# Reshaping a minibinder against the LeuA allosteric domain

The surface this binder covers combines the edge of a beta sheet with a neighbouring stretch of helices and loops. It belongs to the target, a 2-isopropylmalate synthase LeuA allosteric (dimerisation) domain-containing protein from a Gemmatimonadota bacterium.

Target sequence: MNKNPQGSFAISVRLANEDRSIGAEREAAGTGEDSLEVPANTALGVIQQFLRAGREDGPSVVLRFLSARRLRHPQHDTVVVLVEAVVRGRQIPLTGAASVSDGVERTSILAMLQATNAFVASSLV

Starting 74-residue minibinder: DERLERAFEEAREEARRRGYPVLVVFMVVIRDKDDPDRLEDVLAYRLGPDGVIEEVPLTGPTTERERERERERQ

Modelled complex:
Amino acid sequence: MNKNPQGSFAISVRLANEDRSIGAEREAAGTGEDSLEVPANTALGVIQQFLRAGREDGPSVVLRFLSARRLRHPQHDTVVVLVEAVVRGRQIPLTGAASVSDGVERTSILAMLQATNAFVASSLV
Amino acid sequence: DERLERAFEEAREEARRRGYPVLVVFMVVIRDKDDPDRLEDVLAYRLGPDGVIEEVPLTGPTTERERERERERQ
């Protein structure tokens, strides 16, 4: 009798263009930091795989998750993610943020996209 | 899922219209396993080479967003 615990949630993230489609799924228990870190890490993993699959003539980029945090201000509710990009041995700090409107899980994913969009956008050219 | 396939086809058409590749990001979030049918979020975003992230509507064939974009207002 192996059933998922009650109160868990599931995330599916997919990046796609005409050439590639990379996706990942995760389940989480729905507890505090898991509601931020699991969605953000799932998105980061997909982004990392998408970048690896695409640009053979560009420098290798390694993306490392550092943290995700929710800043609850009375009039502003924000998820902030911190990421480290390693390019040619240099460590580049990246930050992304998004306002919470329809759930922290999607907001964490959007913040991760914002943090990494310079690398993703450049891979499309 | 048929909604995801339509979003892929819309992204392909948008890439042809704009003359450059467009990345589409899909998210499916199920927040409450007691009633997953009510709380499923399916969202799409596109990223162009300029780094702009735009939401792609998945629900209607004709939208006010497409009209607003065409008018270039606000």

The structures and outcomes here are all computed predictions, untested at the bench. Each trial ranks a variant against the best design so far.

## M27E and K33E

Would M27E with K33E be expected to mature affinity? No, predicted affinity erodes. Binder M27 lies against target R106 and I109, while binder K33 forms a salt bridge with target E27. The variant cannot be placed reliably, so lost packing and charge repulsion are only possible causes.

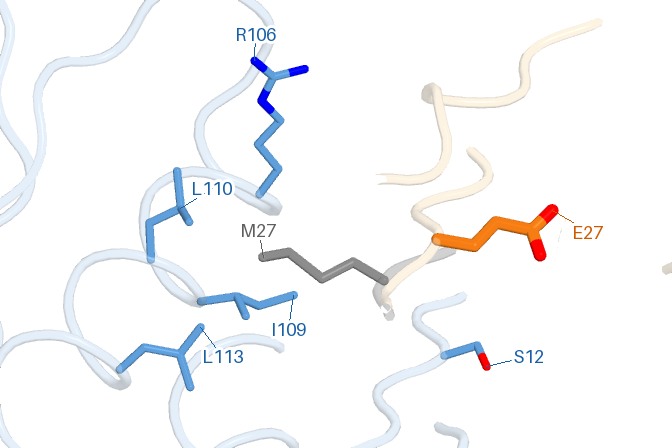
M27E near target R106 and I109, with the old side chain gray, the new one orange and target residues blue. Each close-up shows one of several predicted models, with close polar atoms joined by dashes; the text counts only contacts that most of the models share.

## V25W and D41P

Are V25W and D41P likely to make the binder stickier? No, it is predicted to be less sticky. Binder V25 rests against target L15 and L113, and binder D41 grazes target D102 and R106. The new pose is uncertain, but tryptophan may be too bulky, and proline generally disrupts strands.

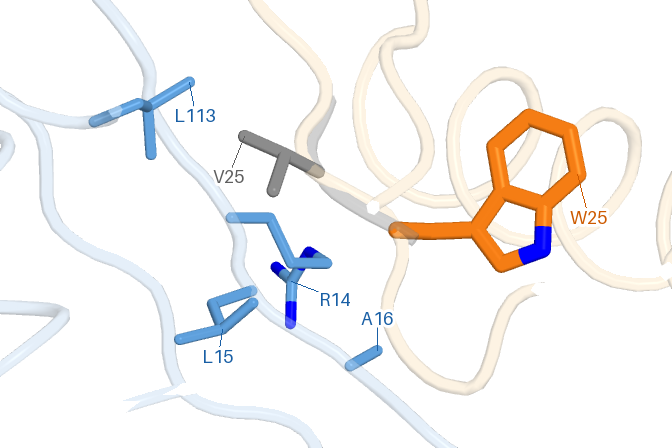
V25W near target L15 and L113.

## V28L and D41L

Do V28L and D41L weaken or strengthen binding? They weaken predicted binding sharply. Binder V28 shares a backbone hydrogen bond with target S12, and binder D41 sits near target R106. Leucine could keep that bond, and without a dependable pose the large drop goes unexplained.

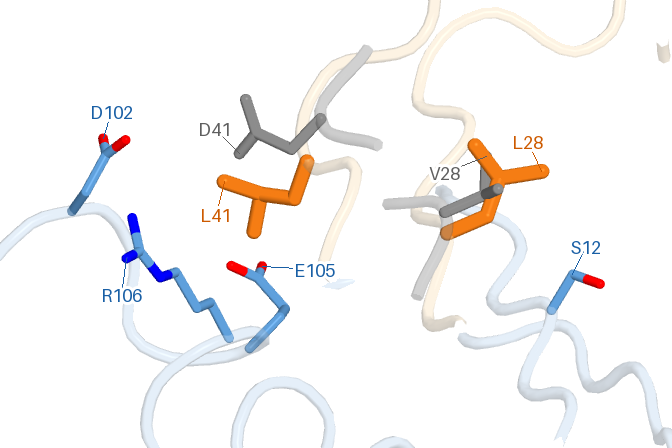
V28L and D41L with target S12, D102 and R106.

## E40L, L43F and P61V

What verdict do E40L, L43F and P61V earn? Very favourable: predicted binding rises greatly, and all three carry forward. Binder L43 touches target R106, while the larger F43 also reaches target I109. Binder L40 only brushes target F9, and binder position 61 makes no lasting contact before or after.

Elsewhere, binder E5 gains a salt bridge with target R14, and binder F26 now meets target A43 and I47. This suggests that the interface settles differently, though no single substitution can claim the credit.

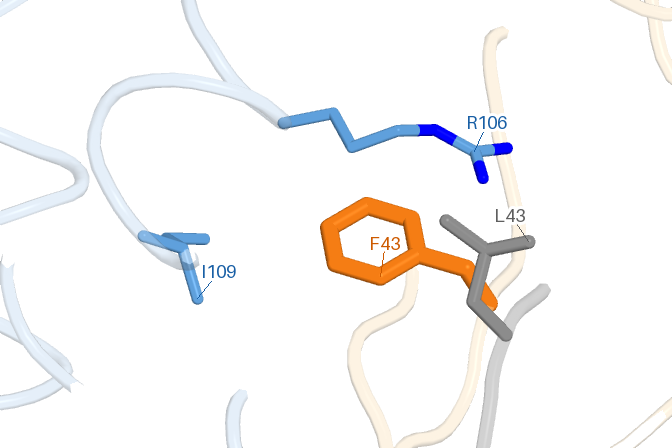
L43F with target R106 and I109.

## G48A and I53K

Is G48A with I53K a gain, a loss or neutral? A large predicted loss. Binder G48 skims target A121 and L124, and binder I53 presses against target L113, Q114 and N117. No trustworthy pose emerges, but burying lysine's charge there is plausibly costly.

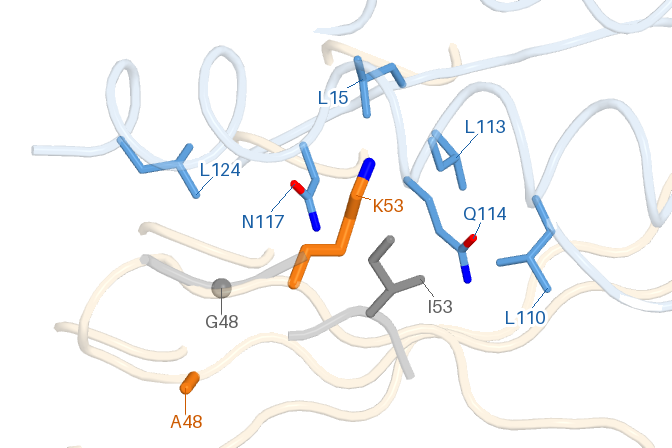
I53K and G48A laid onto the earlier design's pose, near target L113, Q114, N117 and L124.

## V22N and R46I

Would V22N with R46I count as affinity-maturing? Yes, predicted affinity improves, and both are kept. Binder V22 hardly reaches target L124, whereas N22 lies against it and hydrogen-bonds to its backbone, which may help. Binder position 46 stays off the interface, while neighbouring L47 gains contact with target L113.

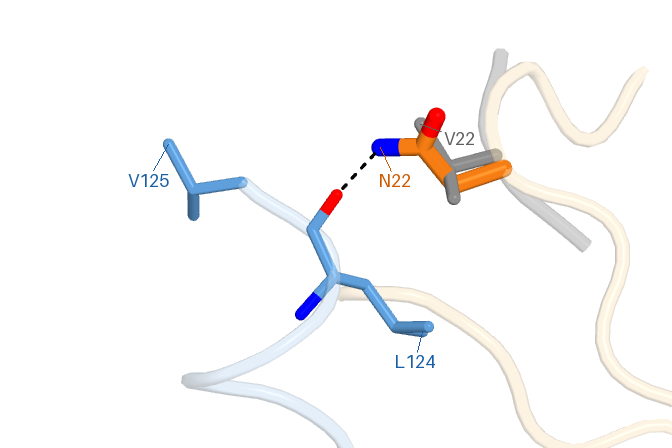
V22N with target L124 and V125.

## V24M and I53F

Should V24M and I53F make the binder stickier? Yes, it is predicted to be stickier, and both carry forward. Binder V24 touches target L15 and L124, and the longer M24 adds target N17, F50 and V120. Binder F53 keeps target L113 but trades L110, Q114 and N117 for L15 and V120.

Fuller coverage of this greasy patch may outweigh the contacts lost elsewhere, including binder R16's salt bridge with target E18.

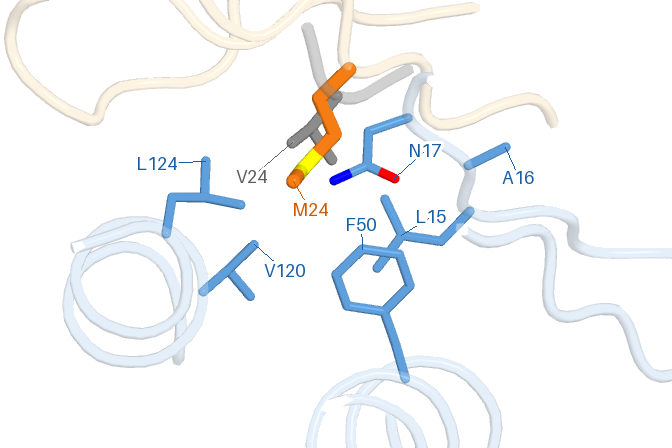
V24M with target L15, N17, F50, V120 and L124.

## N22E, F26M and K33L

Do N22E, F26M and K33L strengthen or weaken binding? Neither; predicted binding is steady, and they are not kept. Binder E22 still touches target L124, and binder M26 retains phenylalanine's hydrophobic partners except target I109. Binder L33 keeps lysine's neighbours and adds a backbone hydrogen bond with target S8.

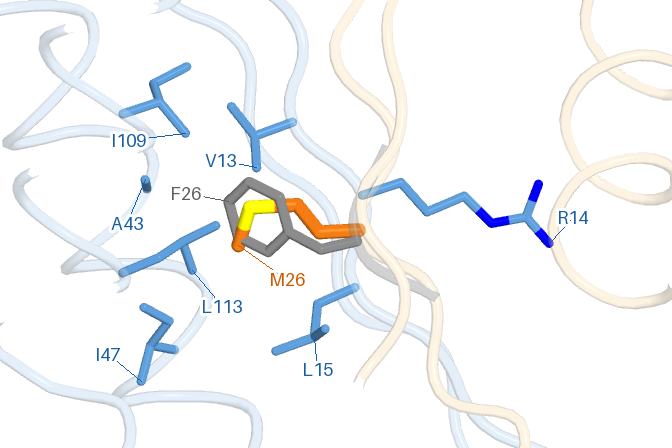
F26M with target V13, L15, A43, I47, I109 and L113.

## M24R and R69E

What is the verdict on M24R with R69E? Unfavourable; predicted binding goes down. Of methionine's partners, binder R24 retains only target L124, suggesting that charge suits this patch poorly. Binder R69E also removes a salt bridge with target D102, so either substitution could be responsible.

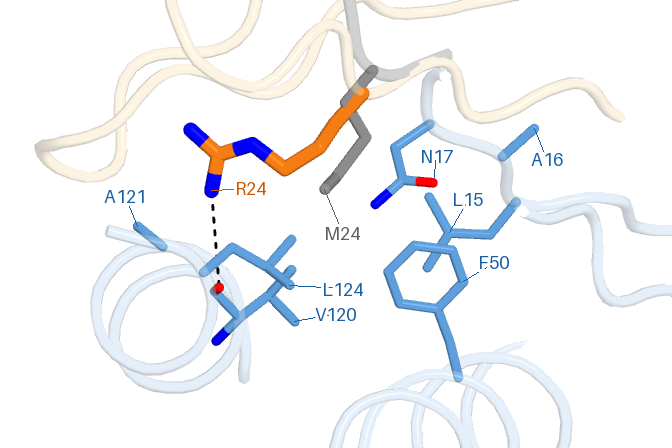
M24R with target L15, F50, V120 and L124.

## F26M and M27R

Gain, loss or neutral for F26M with M27R? Neutral in the prediction, so neither is adopted. Binder M26 again gives up only target I109. Binder R27 keeps methionine's backbone hydrogen bond with target R14 despite their like charges.

That pairing differs from the start, where binder F26 partners target R14. The binder's first strand now sits shifted by one residue, which may explain why position 27 accepts a charge here.

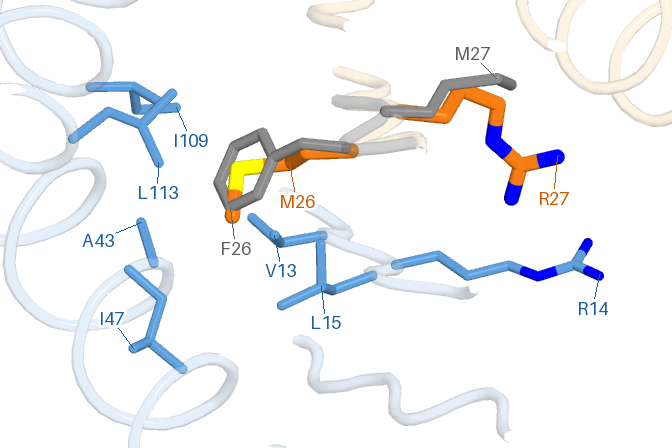
F26M and M27R with target V13, R14, L15 and I109.

## V42Y and E68T

Would V42Y with E68T mature affinity? No, modelled affinity falls. Binder position 42 only grazes target R106 with either side chain, and binder T68 loses glutamate's contact with target N2. These small changes do not clearly explain the result.

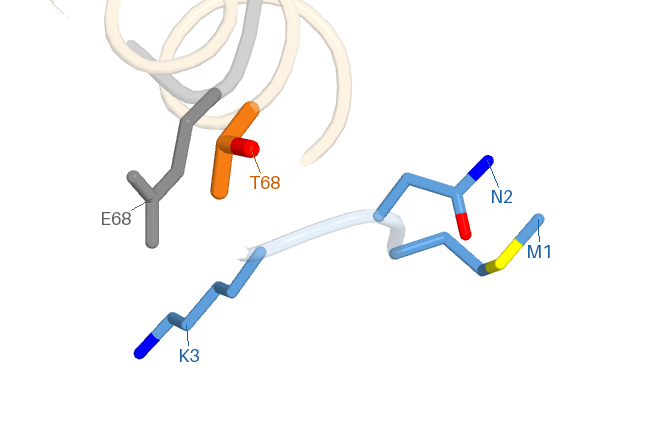
E68T with target M1, N2 and K3.

## V29K, F43D and E72W

Is the binder likely to be stickier with V29K, F43D and E72W? No, it is expected to be less sticky. Binder K29 preserves the backbone bond to target S12, and binder position 72 remains out of contact. Binder D43 gains a salt bridge with target R106 but loses target I109, hinting that the ring's packing is worth more than the charge pair.

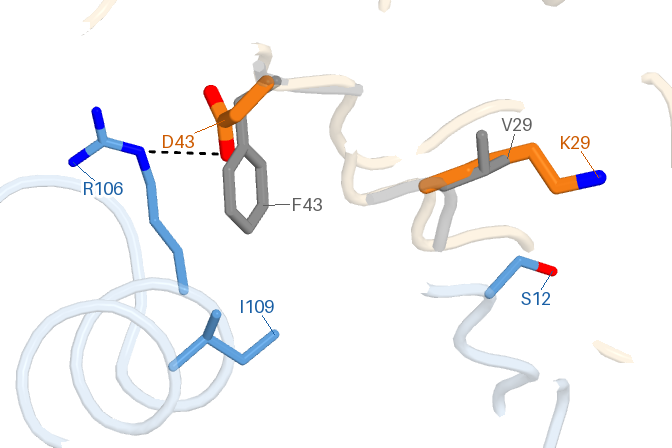
V29K and F43D with target S12, R106 and I109.

## E5R and R31Y

Do E5R and R31Y weaken or strengthen binding? Neither; predicted binding holds level, and they are left behind. Binder R5 loses glutamate's salt bridge with target R14. Binder Y31 keeps the backbone bond to target A10 and adds a hydrogen bond to target E25. The effects may cancel, or both may be small.

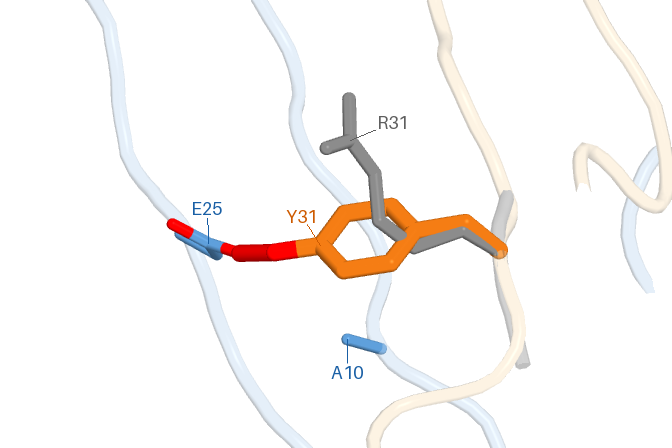
R31Y with target A10 and E25.

## V25W, R38M and F43D

How should V25W, R38M and F43D be judged? Unfavourably; computed binding drops. Binder W25 keeps its backbone bond to target A16 and adds packing, while binder M38 newly reaches target K3. However, binder D43 again loses target I109, and binder F26 leaves target A43 and I47. Those hydrophobic losses may outweigh the peripheral additions.

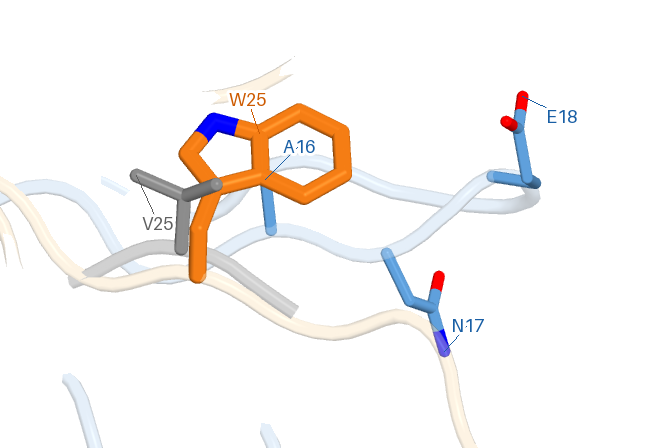
V25W with target A16, N17 and E18.

## N22Y, R38E and L47G

Do N22Y, R38E and L47G add up to a gain, a loss or no change? A predicted loss. Binder Y22 stays on target L124, adding a hydrogen bond to its backbone, and binder position 38 remains disengaged. Binder G47 loses leucine's contact with target A121, and glycine may also loosen the strand.

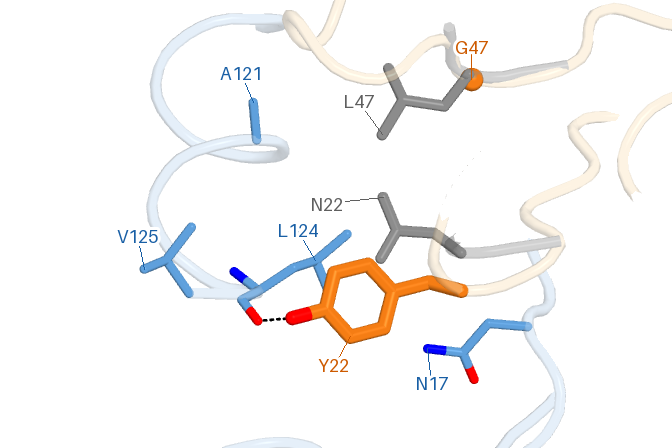
N22Y and L47G with target A121 and L124.

## I30W and R69F

Would I30W with R69F be an affinity-maturing pair? No, predicted affinity declines. Binder W30 keeps isoleucine's contacts with target F9, I11 and E105 and adds M1 and P39. Binder F69 loses the salt bridge with target D102. Both variants replacing binder R69 rank lower, though neither isolates it.

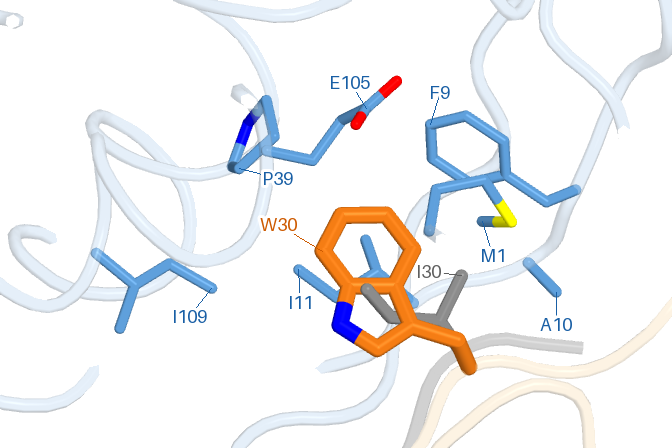
I30W with target M1, F9, I11, P39 and E105.

## L23D, R31E and D41F

Are L23D, R31E and D41F likely to add stickiness? No, the binder is predicted to be far less sticky. Binder D23 hydrogen-bonds to the backbone of target E18, but puts a like charge where leucine sits against that residue. Binder E31 keeps its backbone bond to target A10. Binder F41 trades a salt bridge with target R106 for contact with target D102. Poorer charge matching is a plausible cause.

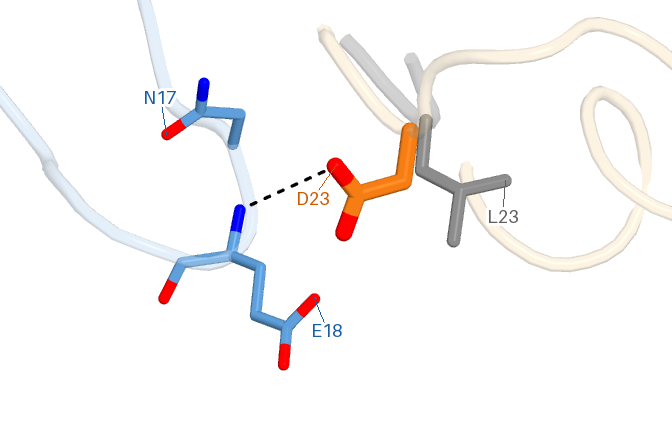
L23D with target N17 and E18.

## F26L, M27Q and K33I

Do F26L, M27Q and K33I strengthen or weaken binding? Neither; predicted binding is about the same, and they are not retained. Binder L26 keeps only target V13 and L15 from phenylalanine's partners. Binder Q27 preserves the backbone bond to target R14, and binder I33 adds target A10. The contacts do not explain why the lost packing is tolerated.

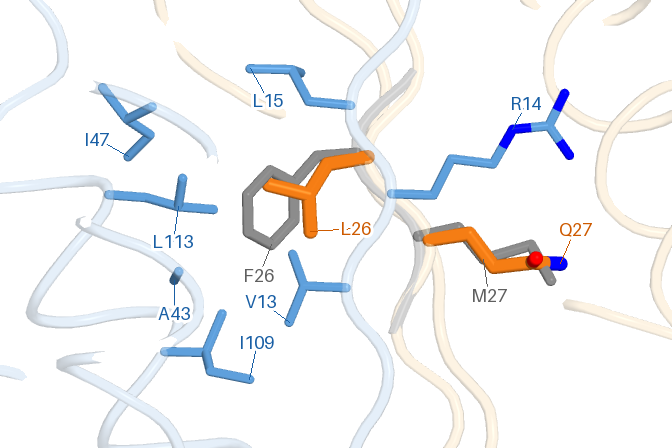
F26L and M27Q with target V13, R14, L15 and I47.

## What this target wants from a binder

The best design overall comes from the V24M and I53F trial and also carries V22N, E40L, L43F, R46I and P61V. It ranks far above the start, with a confidently predicted interface.

Final sequence: DERLERAFEEAREEARRRGYPNLMVFMVVIRDKDDPDRLLDVFAYILGPDGVFEEVPLTGVTTERERERERERQ

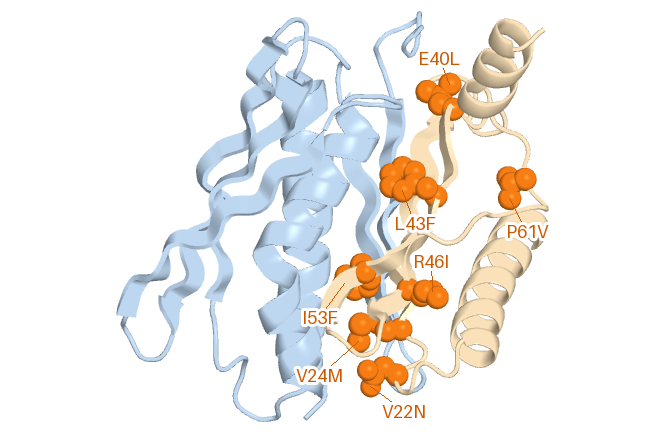
The final complex, with the target pale blue, the binder pale orange and side chains that differ from the start as orange spheres.

The predictions favour a binder strand that extends the target's sheet, with the backbones of binder positions 25, 27, 29 and 31 pairing with target A16, R14, S12 and A10. Between them, hydrophobic side chains at 24, 26, 28 and 30 face the target's nonpolar surface. Methionine suits 24, while 26 accepts phenylalanine, methionine or leucine.

Over the target's helices, the favoured binder has aromatic rings at 43 and 53 and leucine at 47. At the rim, binder D41 and R69 complement target R106 and D102.

Because substitutions come in groups, each single-position lesson is an inference. Still, the predictions argue against charge at binder positions 24, 43 and 53, an acid at 23, tryptophan at 25, proline at 41, glycine at 47, and giving up those rim salt bridges.